# Designing a Minibinder for a Replication Termination Protein

The starting design was an 86-residue helical minibinder that laid two helices against the replication termination protein of Bacillaceae.

Target sequence: MEKEVKPRNRDNFLIKQRAFVKLYLLSWIEQGRPYGQEMLDDFYKTFKHFNYKPNHSEVYKGLHELLDDGIISRARIIKEGSKRKELKVYEIANKDEARRYKKQVKEDLDRSIGLLNKAVRDNF

Starting design: SDEEDEEEVEELREDFKEMMSLFRDAKRKGKRDEIEDFGDYARDFKKQAKKIRKKNDSDAAKELEEAIESGMEAYDEIMEELEEEE

This is the structural model for those sequences.
């Protein structure tokens, strides 16, 4: 017996920008990438082809939501240089919650992709 | 065009206003990590504002750059205070 998916009334028609940003932040943290200015540059490079860059406030809020939810934690690495440079590095604090969150975002992404594809197929 | 440049200035200005609101909230709540993180974003705002002024040196772009500089000064003062408390 197939499980029926219940229709939902959502405030957001497609995946929210905040969730999209948090997905990339989380994935980059899982890869051990440094944070701060480098992460903003990574958003600019990654999405240049789509003429998309998130607002600073969206990235800032996304990062701190992941911290507040206990999914990531702050770590600090001091890099060699003429003046001690601190490179803020974040790490996964709760692997199960990180996995659960990414699964939730994947479901939202799949729905968004499906809706957009249907619109293209039906009308063009 | 002048209209595209004006829109770019307005978008960055609104983003900066939101960031300053978040910064003031972080300061009020004593969230040191959030206060410290503001600096990376403020530096990027300064870089973006300079790019806009090079393309179109309007009064709006100049005012935006000055507002960003004032925000950076407030950040620096707060960071100095936090270091002295330690």
């Amino acid at each position: 017996m197939e499980k029926e998916v219940k229709p939902r009334n959502r405030d957001n028609f497609l995946i929210k920008q905040r969730a999209f940003v948090k997905l990339y932040l989380l994935s980059w943290i899982e890869q051990g990438r440094p944070y701060g200015q480098e992460m903003l540059d990574d958003f600019y490079k990654t999405f240049k082809h789509f003429n998309y860059k998130p607002n600073h406030s969206e990235v800032y809020k996304g990062l701190h939501e992941l911290l507040d939810d206990g999914i990531i934690s702050r770590a600090r690495i001091i890099k060699e240089g003429s003046k001690r440079k601190e490179l803020k590095v974040y790490e996964i604090a709760n692997k199960d919650e990180a996995r659960r969150y990414k699964k939730q975002v994947k479901e939202d992404l799949d729905r968004s992709i499906g809706l957009l594809n249907k619109a293209v197929r039906d009308n063009f | 065009s002048d209209e595209e440049d004006e829109e770019e200035v307005e978008e960055l200005r609104e983003d900066f206003k939101e960031m300053m609101s978040l910064f003031r909230d972080a300061k009020r709540k004593g969230k040191r990590d959030e206060i410290e993180d503001f600096g990376d974003y403020a530096r990027d705002f300064k870089k973006q504002a300079k790019k806009i002024r090079k393309k179109n040196d309007s009064d709006a772009a100049k005012e935006l750059e000055e507002a960003i500089e004032s925000g950076m000064e407030a950040y620096d003062e707060i960071m100095e205070e936090l270091e002295e408390e330690e």

On the binder's first helix, Asp15 hydrogen-bonded to target His56 and Ser57, while Met19 and Leu22 rested on target Tyr60. On its second helix, Tyr41 lay against target Leu40, His56, Val59 and Tyr60, and Asp33 and Asp37 formed salt bridges with target Arg74.

All structures and outcomes here were predicted by a model, and none was measured. Each mutant was compared with the parent sequence, meaning the best design up to that point. Substitutions always refer to the binder.

## 1. D37P+D44L

With D37P+D44L, the binder's predicted affinity fell sharply. In the second helix, Pro37 gave up the aspartate's hydrogen bonds to target His64 and Tyr90 and its salt bridges to target Arg74 and Lys88. Leu44 touched only target Gln37, and the binder shifted. Proline also disrupts helices, although either substitution could have contributed. The parent was kept.

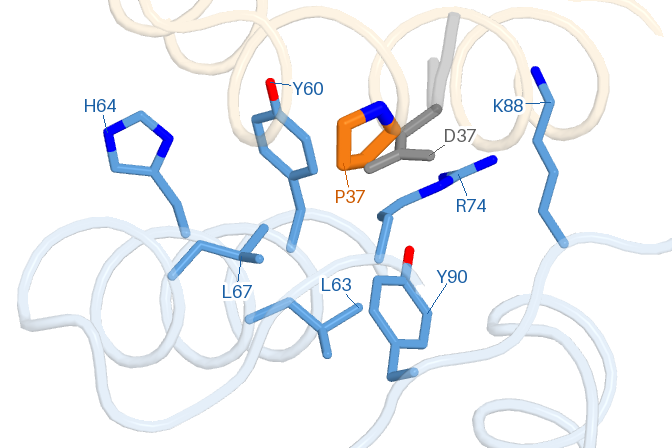
D37P near target Tyr60, His64, Arg74 and Tyr90, with the old side chain gray, the new one orange and target residues blue. Dashes in these pictures mark polar contacts in a single prediction; the discussion ignores those that don't recur across predictions.

## 2. Y41M

Once the binder acquired Y41M, the modelled complex was more stable. Methionine covered the same target residues as tyrosine: Leu40, His56, Val59 and Tyr60. A slimmer side chain may have fitted this largely nonpolar patch more easily. This mutant became the parent.

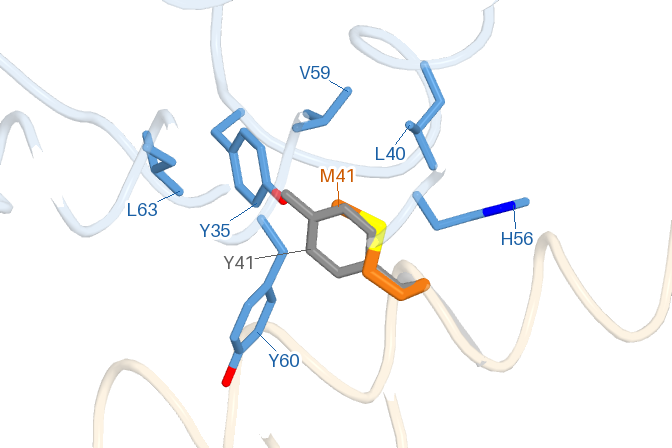
Y41M among target Leu40, His56, Val59 and Tyr60.

## 3. D15T+E36K

With D15T+E36K adopted, the target was predicted to be held far more weakly. No reliable bound arrangement emerged. The substitutions removed both the carboxylate that bonded to target His56 and Ser57 and the one paired with target Arg74, so their effects could not be separated. Both were discarded.

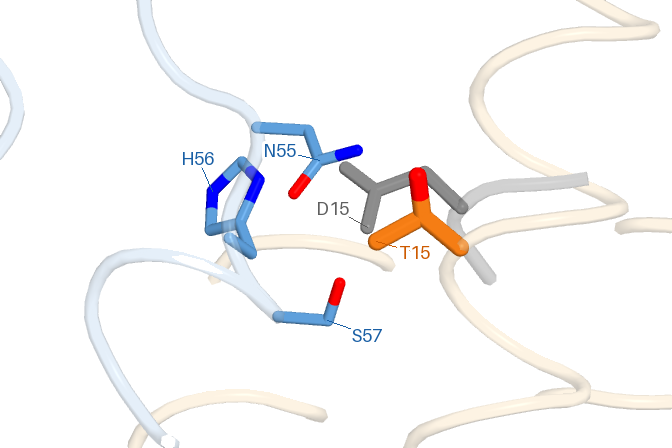
D15T beside target Asn55, His56 and Ser57.

## 4. D37L+D44L

The computed grip of the D37L+D44L mutant loosened. Leu37 packed against target Tyr60, Leu63, His64 and Leu67, while Leu44 only grazed the surface. The added nonpolar contact apparently did not repay the hydrogen bonds and salt bridges lost with the aspartates. The parent stood.

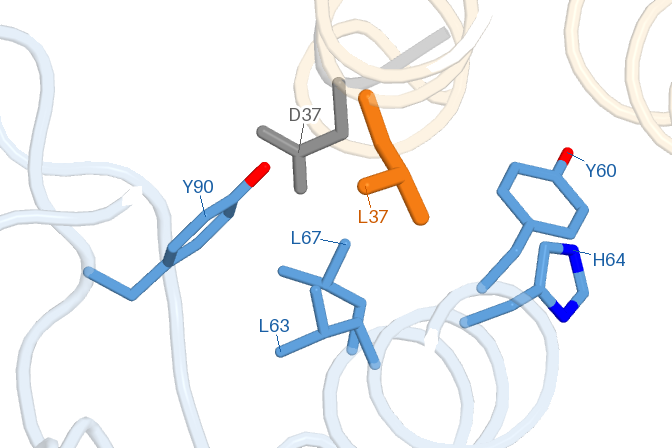
D37L near target Tyr60, Leu63, His64 and Leu67, with the old binder overlaid on the new pose.

## 5. D15N+D44I

The D15N+D44I mutant was predicted to engage the target much less strongly than the parent sequence. Asn15 touched only target Asn55, losing the hydrogen bonds to target His56 and Ser57. Ile44 met target Gln37 and Leu40 but could not bond to target Tyr44 or His56. Neither substitution was retained.

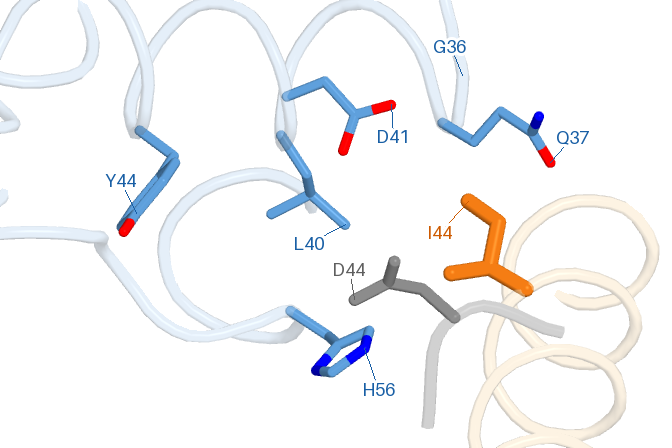
D44I near target Gln37, Leu40, Tyr44 and His56.

## 6. E34L

E34L gave what was expected to be a much worse binder. Leucine preserved the backbone hydrogen bond to target Tyr60 and the packing on target His64, and it removed a negative charge near target Asp68. Binder Asp40 lost a salt bridge to target Lys88, but the contacts did not explain so large a decline. The parent was unchanged.

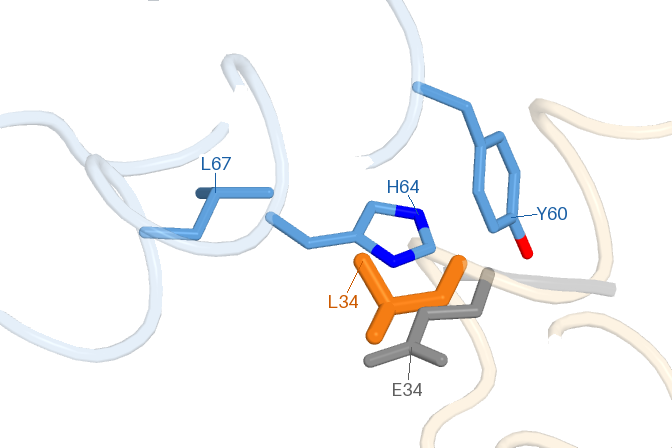
E34L beside target Tyr60, His64 and Leu67.

## 7. M41H+F45Y

When the binder carried M41H+F45Y, its predicted affinity rose. His41 kept methionine's packing partners and added hydrogen bonds to target Tyr35 and His56. Tyr45 lay against target His56, as phenylalanine had. Histidine plausibly suited a nonpolar patch with polar edges, though neither substitution was tested alone. Both passed into the new parent.

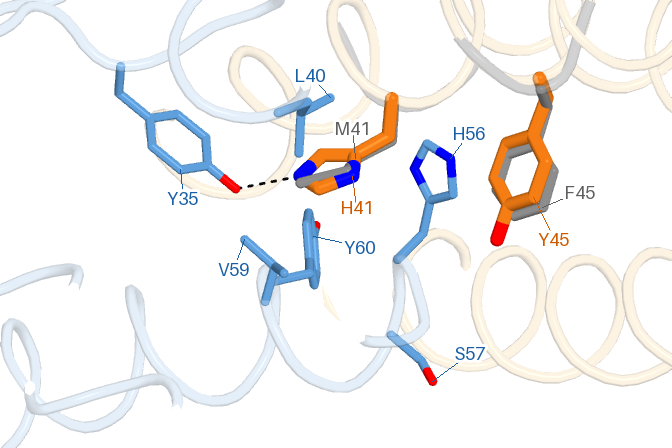
M41H+F45Y with target Tyr35, Leu40, His56, Val59 and Tyr60.

## 8. E34N+D44S

After the binder acquired E34N+D44S, the computed complex was more stable. Asn34 kept the contacts with target Tyr60 and His64, whereas the small Ser44 gave up aspartate's hydrogen bonds and its salt bridge to target Lys53. The substitutions removed negative charges near target Asp68 and Asp41, respectively. Reduced repulsion may have helped, but leucine had removed the same charges without benefit, so staying polar may also have mattered. This mutant became the parent.

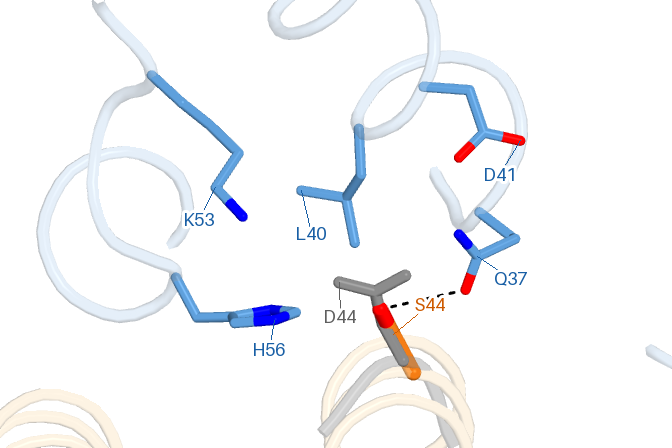
D44S near target Gln37, Asp41, Lys53 and His56.

## 9. R43H

With R43H in place, the model held the target more weakly. Histidine removed a positive charge near target Lys88 and touched target Gln37. Both changes looked favorable, leaving the decline unexplained. The binder kept Arg43.

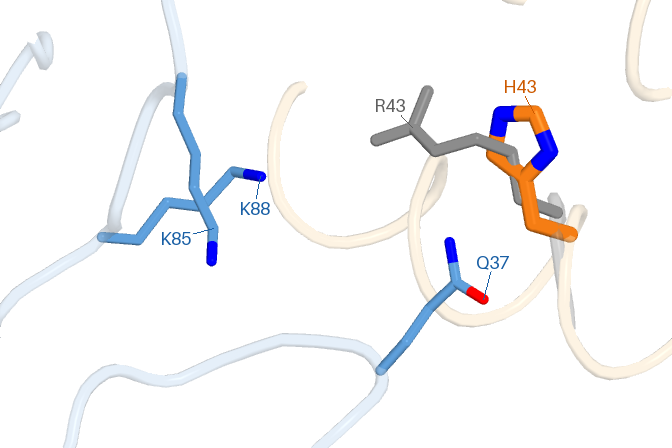
R43H near target Gln37, Lys85 and Lys88.

## 10. Q48A

The predicted grip of the Q48A mutant loosened greatly. Glutamine had reached from the second helix to hydrogen-bond with target His56, whereas alanine made no lasting contact. Binder Asp37 and His41 also lost their packing on target Tyr35, suggesting that Gln48 helped seat the helix. It was retained.

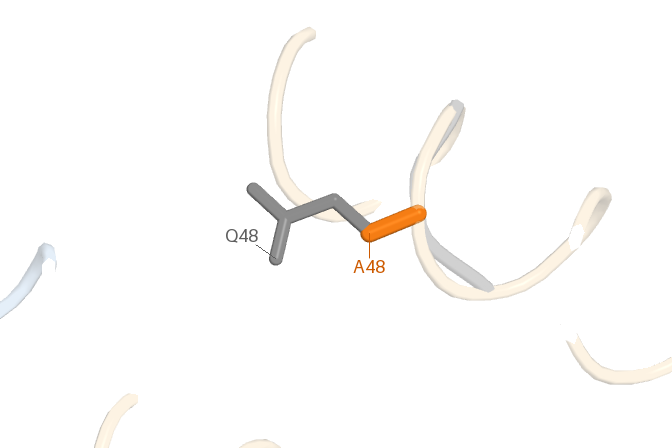
Q48A, with the old binder overlaid on the new pose and no target residue near enough to draw.

## 11. D15N

The D15N mutant engaged the target less strongly than the parent sequence in the prediction. Asparagine again touched only target Asn55, losing the hydrogen bonds to the Ser57 side chain and the His56 and Ser57 backbone of the target. Because the two side chains are similar in size, this pointed to the carboxylate, which is well suited to accepting bonds from backbone amides at the start of a helix. Asp15 stayed.

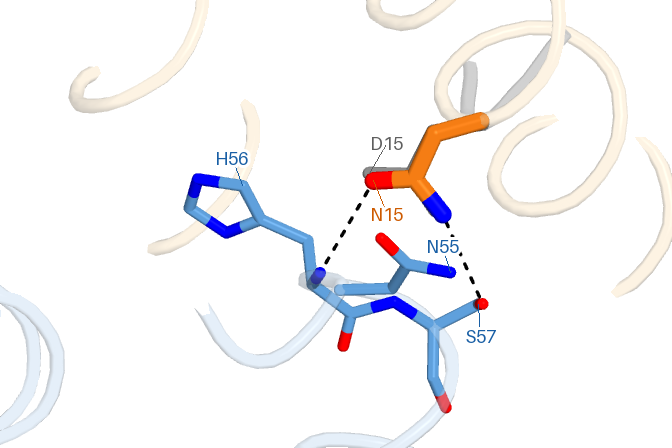
D15N beside target Asn55, His56 and Ser57.

## 12. D33E+S44I

D33E+S44I was predicted to make a worse binder. The longer Glu33 still touched target Arg74 but lost the salt bridge. Ile44 packed against target Gln37, Leu40 and His56, while binder His41 lost contact with target Tyr35. Either substitution could have been responsible, and both were dropped.

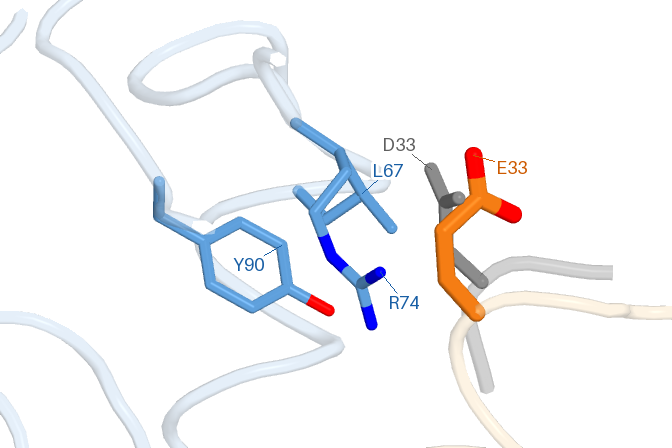
D33E near target Leu67, Arg74 and Tyr90.

## 13. D33E+N34L

When the binder carried D33E+N34L, its predicted affinity held roughly steady. Glu33 again lacked the salt bridge, and binder Asp37 lost contact with target His64. Leu34 packed on target Tyr60, His64 and Leu67, perhaps compensating. Given the earlier E34L result, leucine's effect here seemed to depend on the surrounding sequence. The parent was kept.

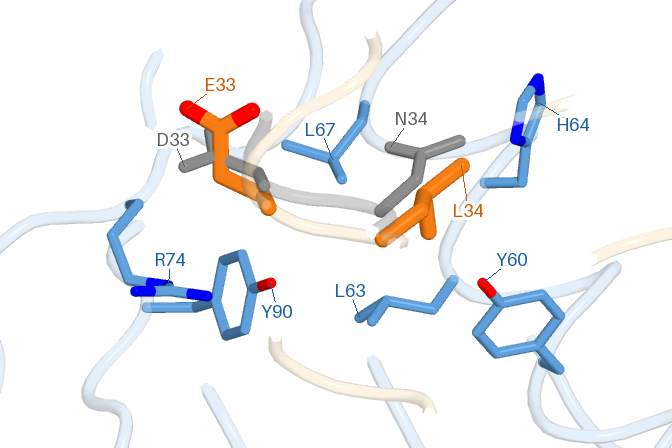
D33E+N34L with target Tyr60, His64, Leu67 and Arg74.

## 14. G30K+S44I

With G30K+S44I acquired, the modelled complex was about as stable as before. Binder loop position 30 made no persistent target contact as either residue. Ile44 again packed on target Gln37, Leu40 and His56, so filling this space brought no evident benefit. The parent stood.

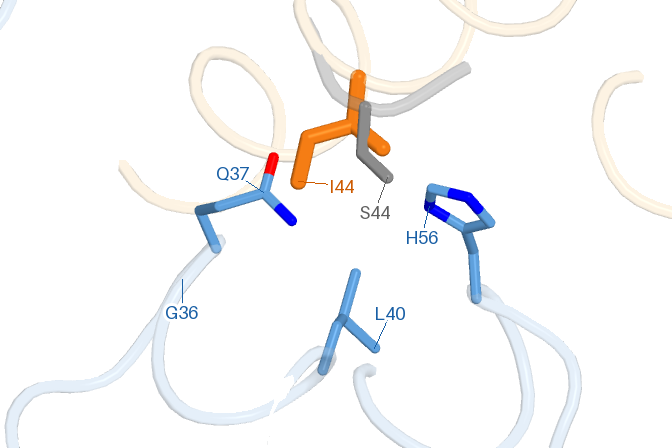
S44I near target Gln37, Leu40 and His56.

## 15. E11Q+Y45Q

With E11Q+Y45Q adopted, the target was expected to be held more weakly. Gln11, like glutamate, merely brushed target Asn55. Gln45 gained a hydrogen bond to target His56, but the binder shifted and its Asp15 lost hold of that histidine. An aromatic ring at position 45 may have steadied the arrangement, although the pair left this uncertain. Neither was carried forward.

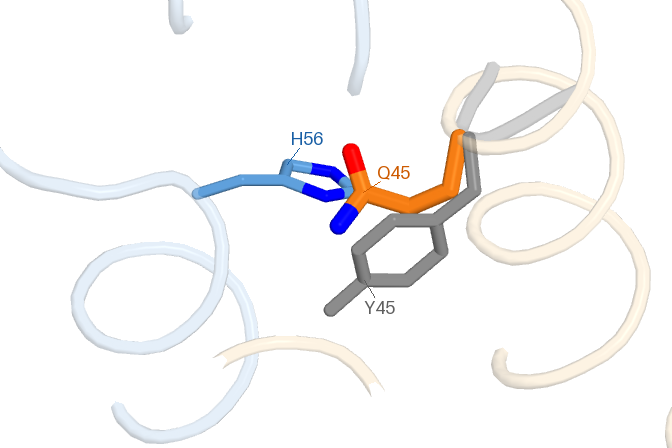
Y45Q beside target His56, with the old binder overlaid on the new pose.

## 16. E11L

The computed grip of the E11L mutant loosened sharply. The model found no dependable placement for the binder. Glu11, on the first helix, had only skimmed target Asn55, so its contacts offered no explanation, though leucine may be ill suited to this polar rim. Glu11 remained.

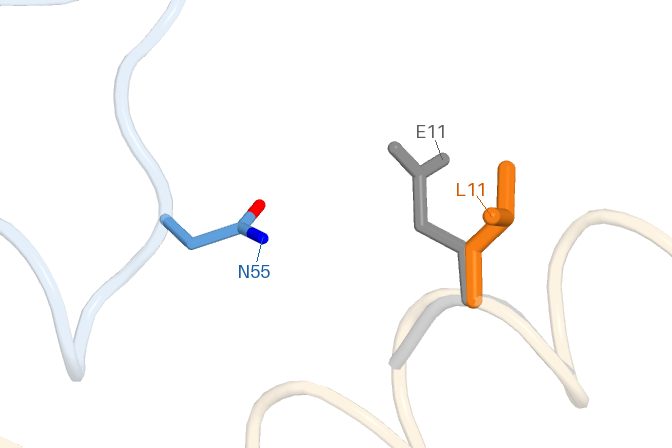
E11L near target Asn55, with the mutant overlaid on the earlier design's pose.

## 17. N34W+E36K

The N34W+E36K mutant was modelled as engaging the target less strongly than the parent sequence. Trp34 packed on target Tyr60 and His64. Lys36 forfeited glutamate's salt bridge to target Arg74, and binder Asp37 lost its own while gaining one to target Lys88. Charge reversal beside this basic patch was a plausible cause, but the bulky tryptophan could not be excluded. Both were discarded.

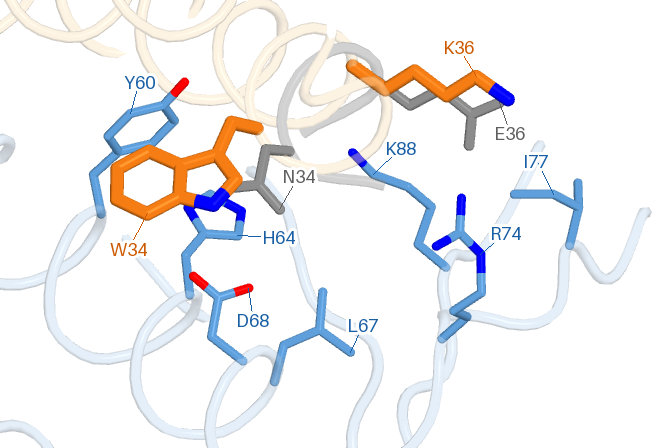
N34W+E36K with target Tyr60, His64, Arg74 and Lys88.

## 18. E18L

E18L was predicted to be a roughly neutral change. On the first helix, leucine rested against target Ser57 just as glutamate had, suggesting that this contact did not need a charge. The parent was kept.

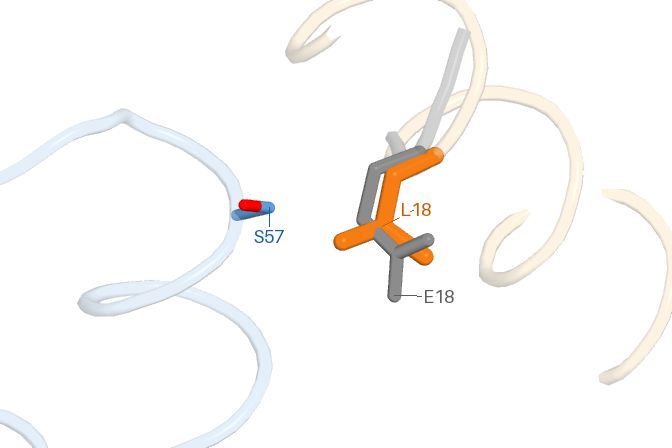
E18L beside target Ser57.

## The Best Design and What the Target Favors

The best design was mutant 8, which differed from the start by E34N+Y41H+D44S+F45Y. It was predicted to bind far better, with a confidently modelled interface.

Final sequence: SDEEDEEEVEELREDFKEMMSLFRDAKRKGKRDNIEDFGDHARSYKKQAKKIRKKNDSDAAKELEEAIESGMEAYDEIMEELEEEE

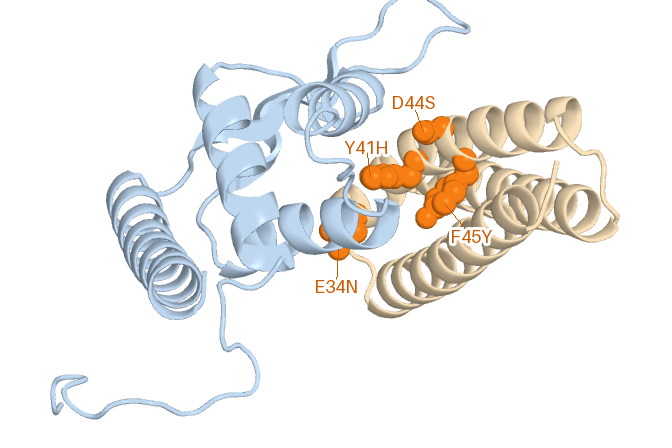
The final complex, with the target pale blue, the binder pale orange and side chains that differ from the start as orange spheres.

The predictions favored a binder built around target His56. Binder Asp15 supplied a carboxylate for that residue's backbone and for target Ser57, while binder Gln48 supplied a long hydrogen-bonding side chain. Binder His41 combined packing with hydrogen bonding, best alongside the aromatic Tyr45. Binder Met19 and Leu22, never varied, covered target Tyr60.

Opposite target Arg74, the predictions favored acidic residues at binder positions 33, 36 and 37. Near target Asp68 and Asp41, they favored the uncharged, polar pair of binder Asn34 and Ser44.

The model argued against replacing binder Asp15, Arg43 or Gln48, or placing leucine at position 11. Mutants with lysine at 36, or proline or leucine at 37, also fared worse, though each carried a second substitution. Larger nonpolar side chains at binder positions 34 and 44 never improved predicted binding, even when they added contact.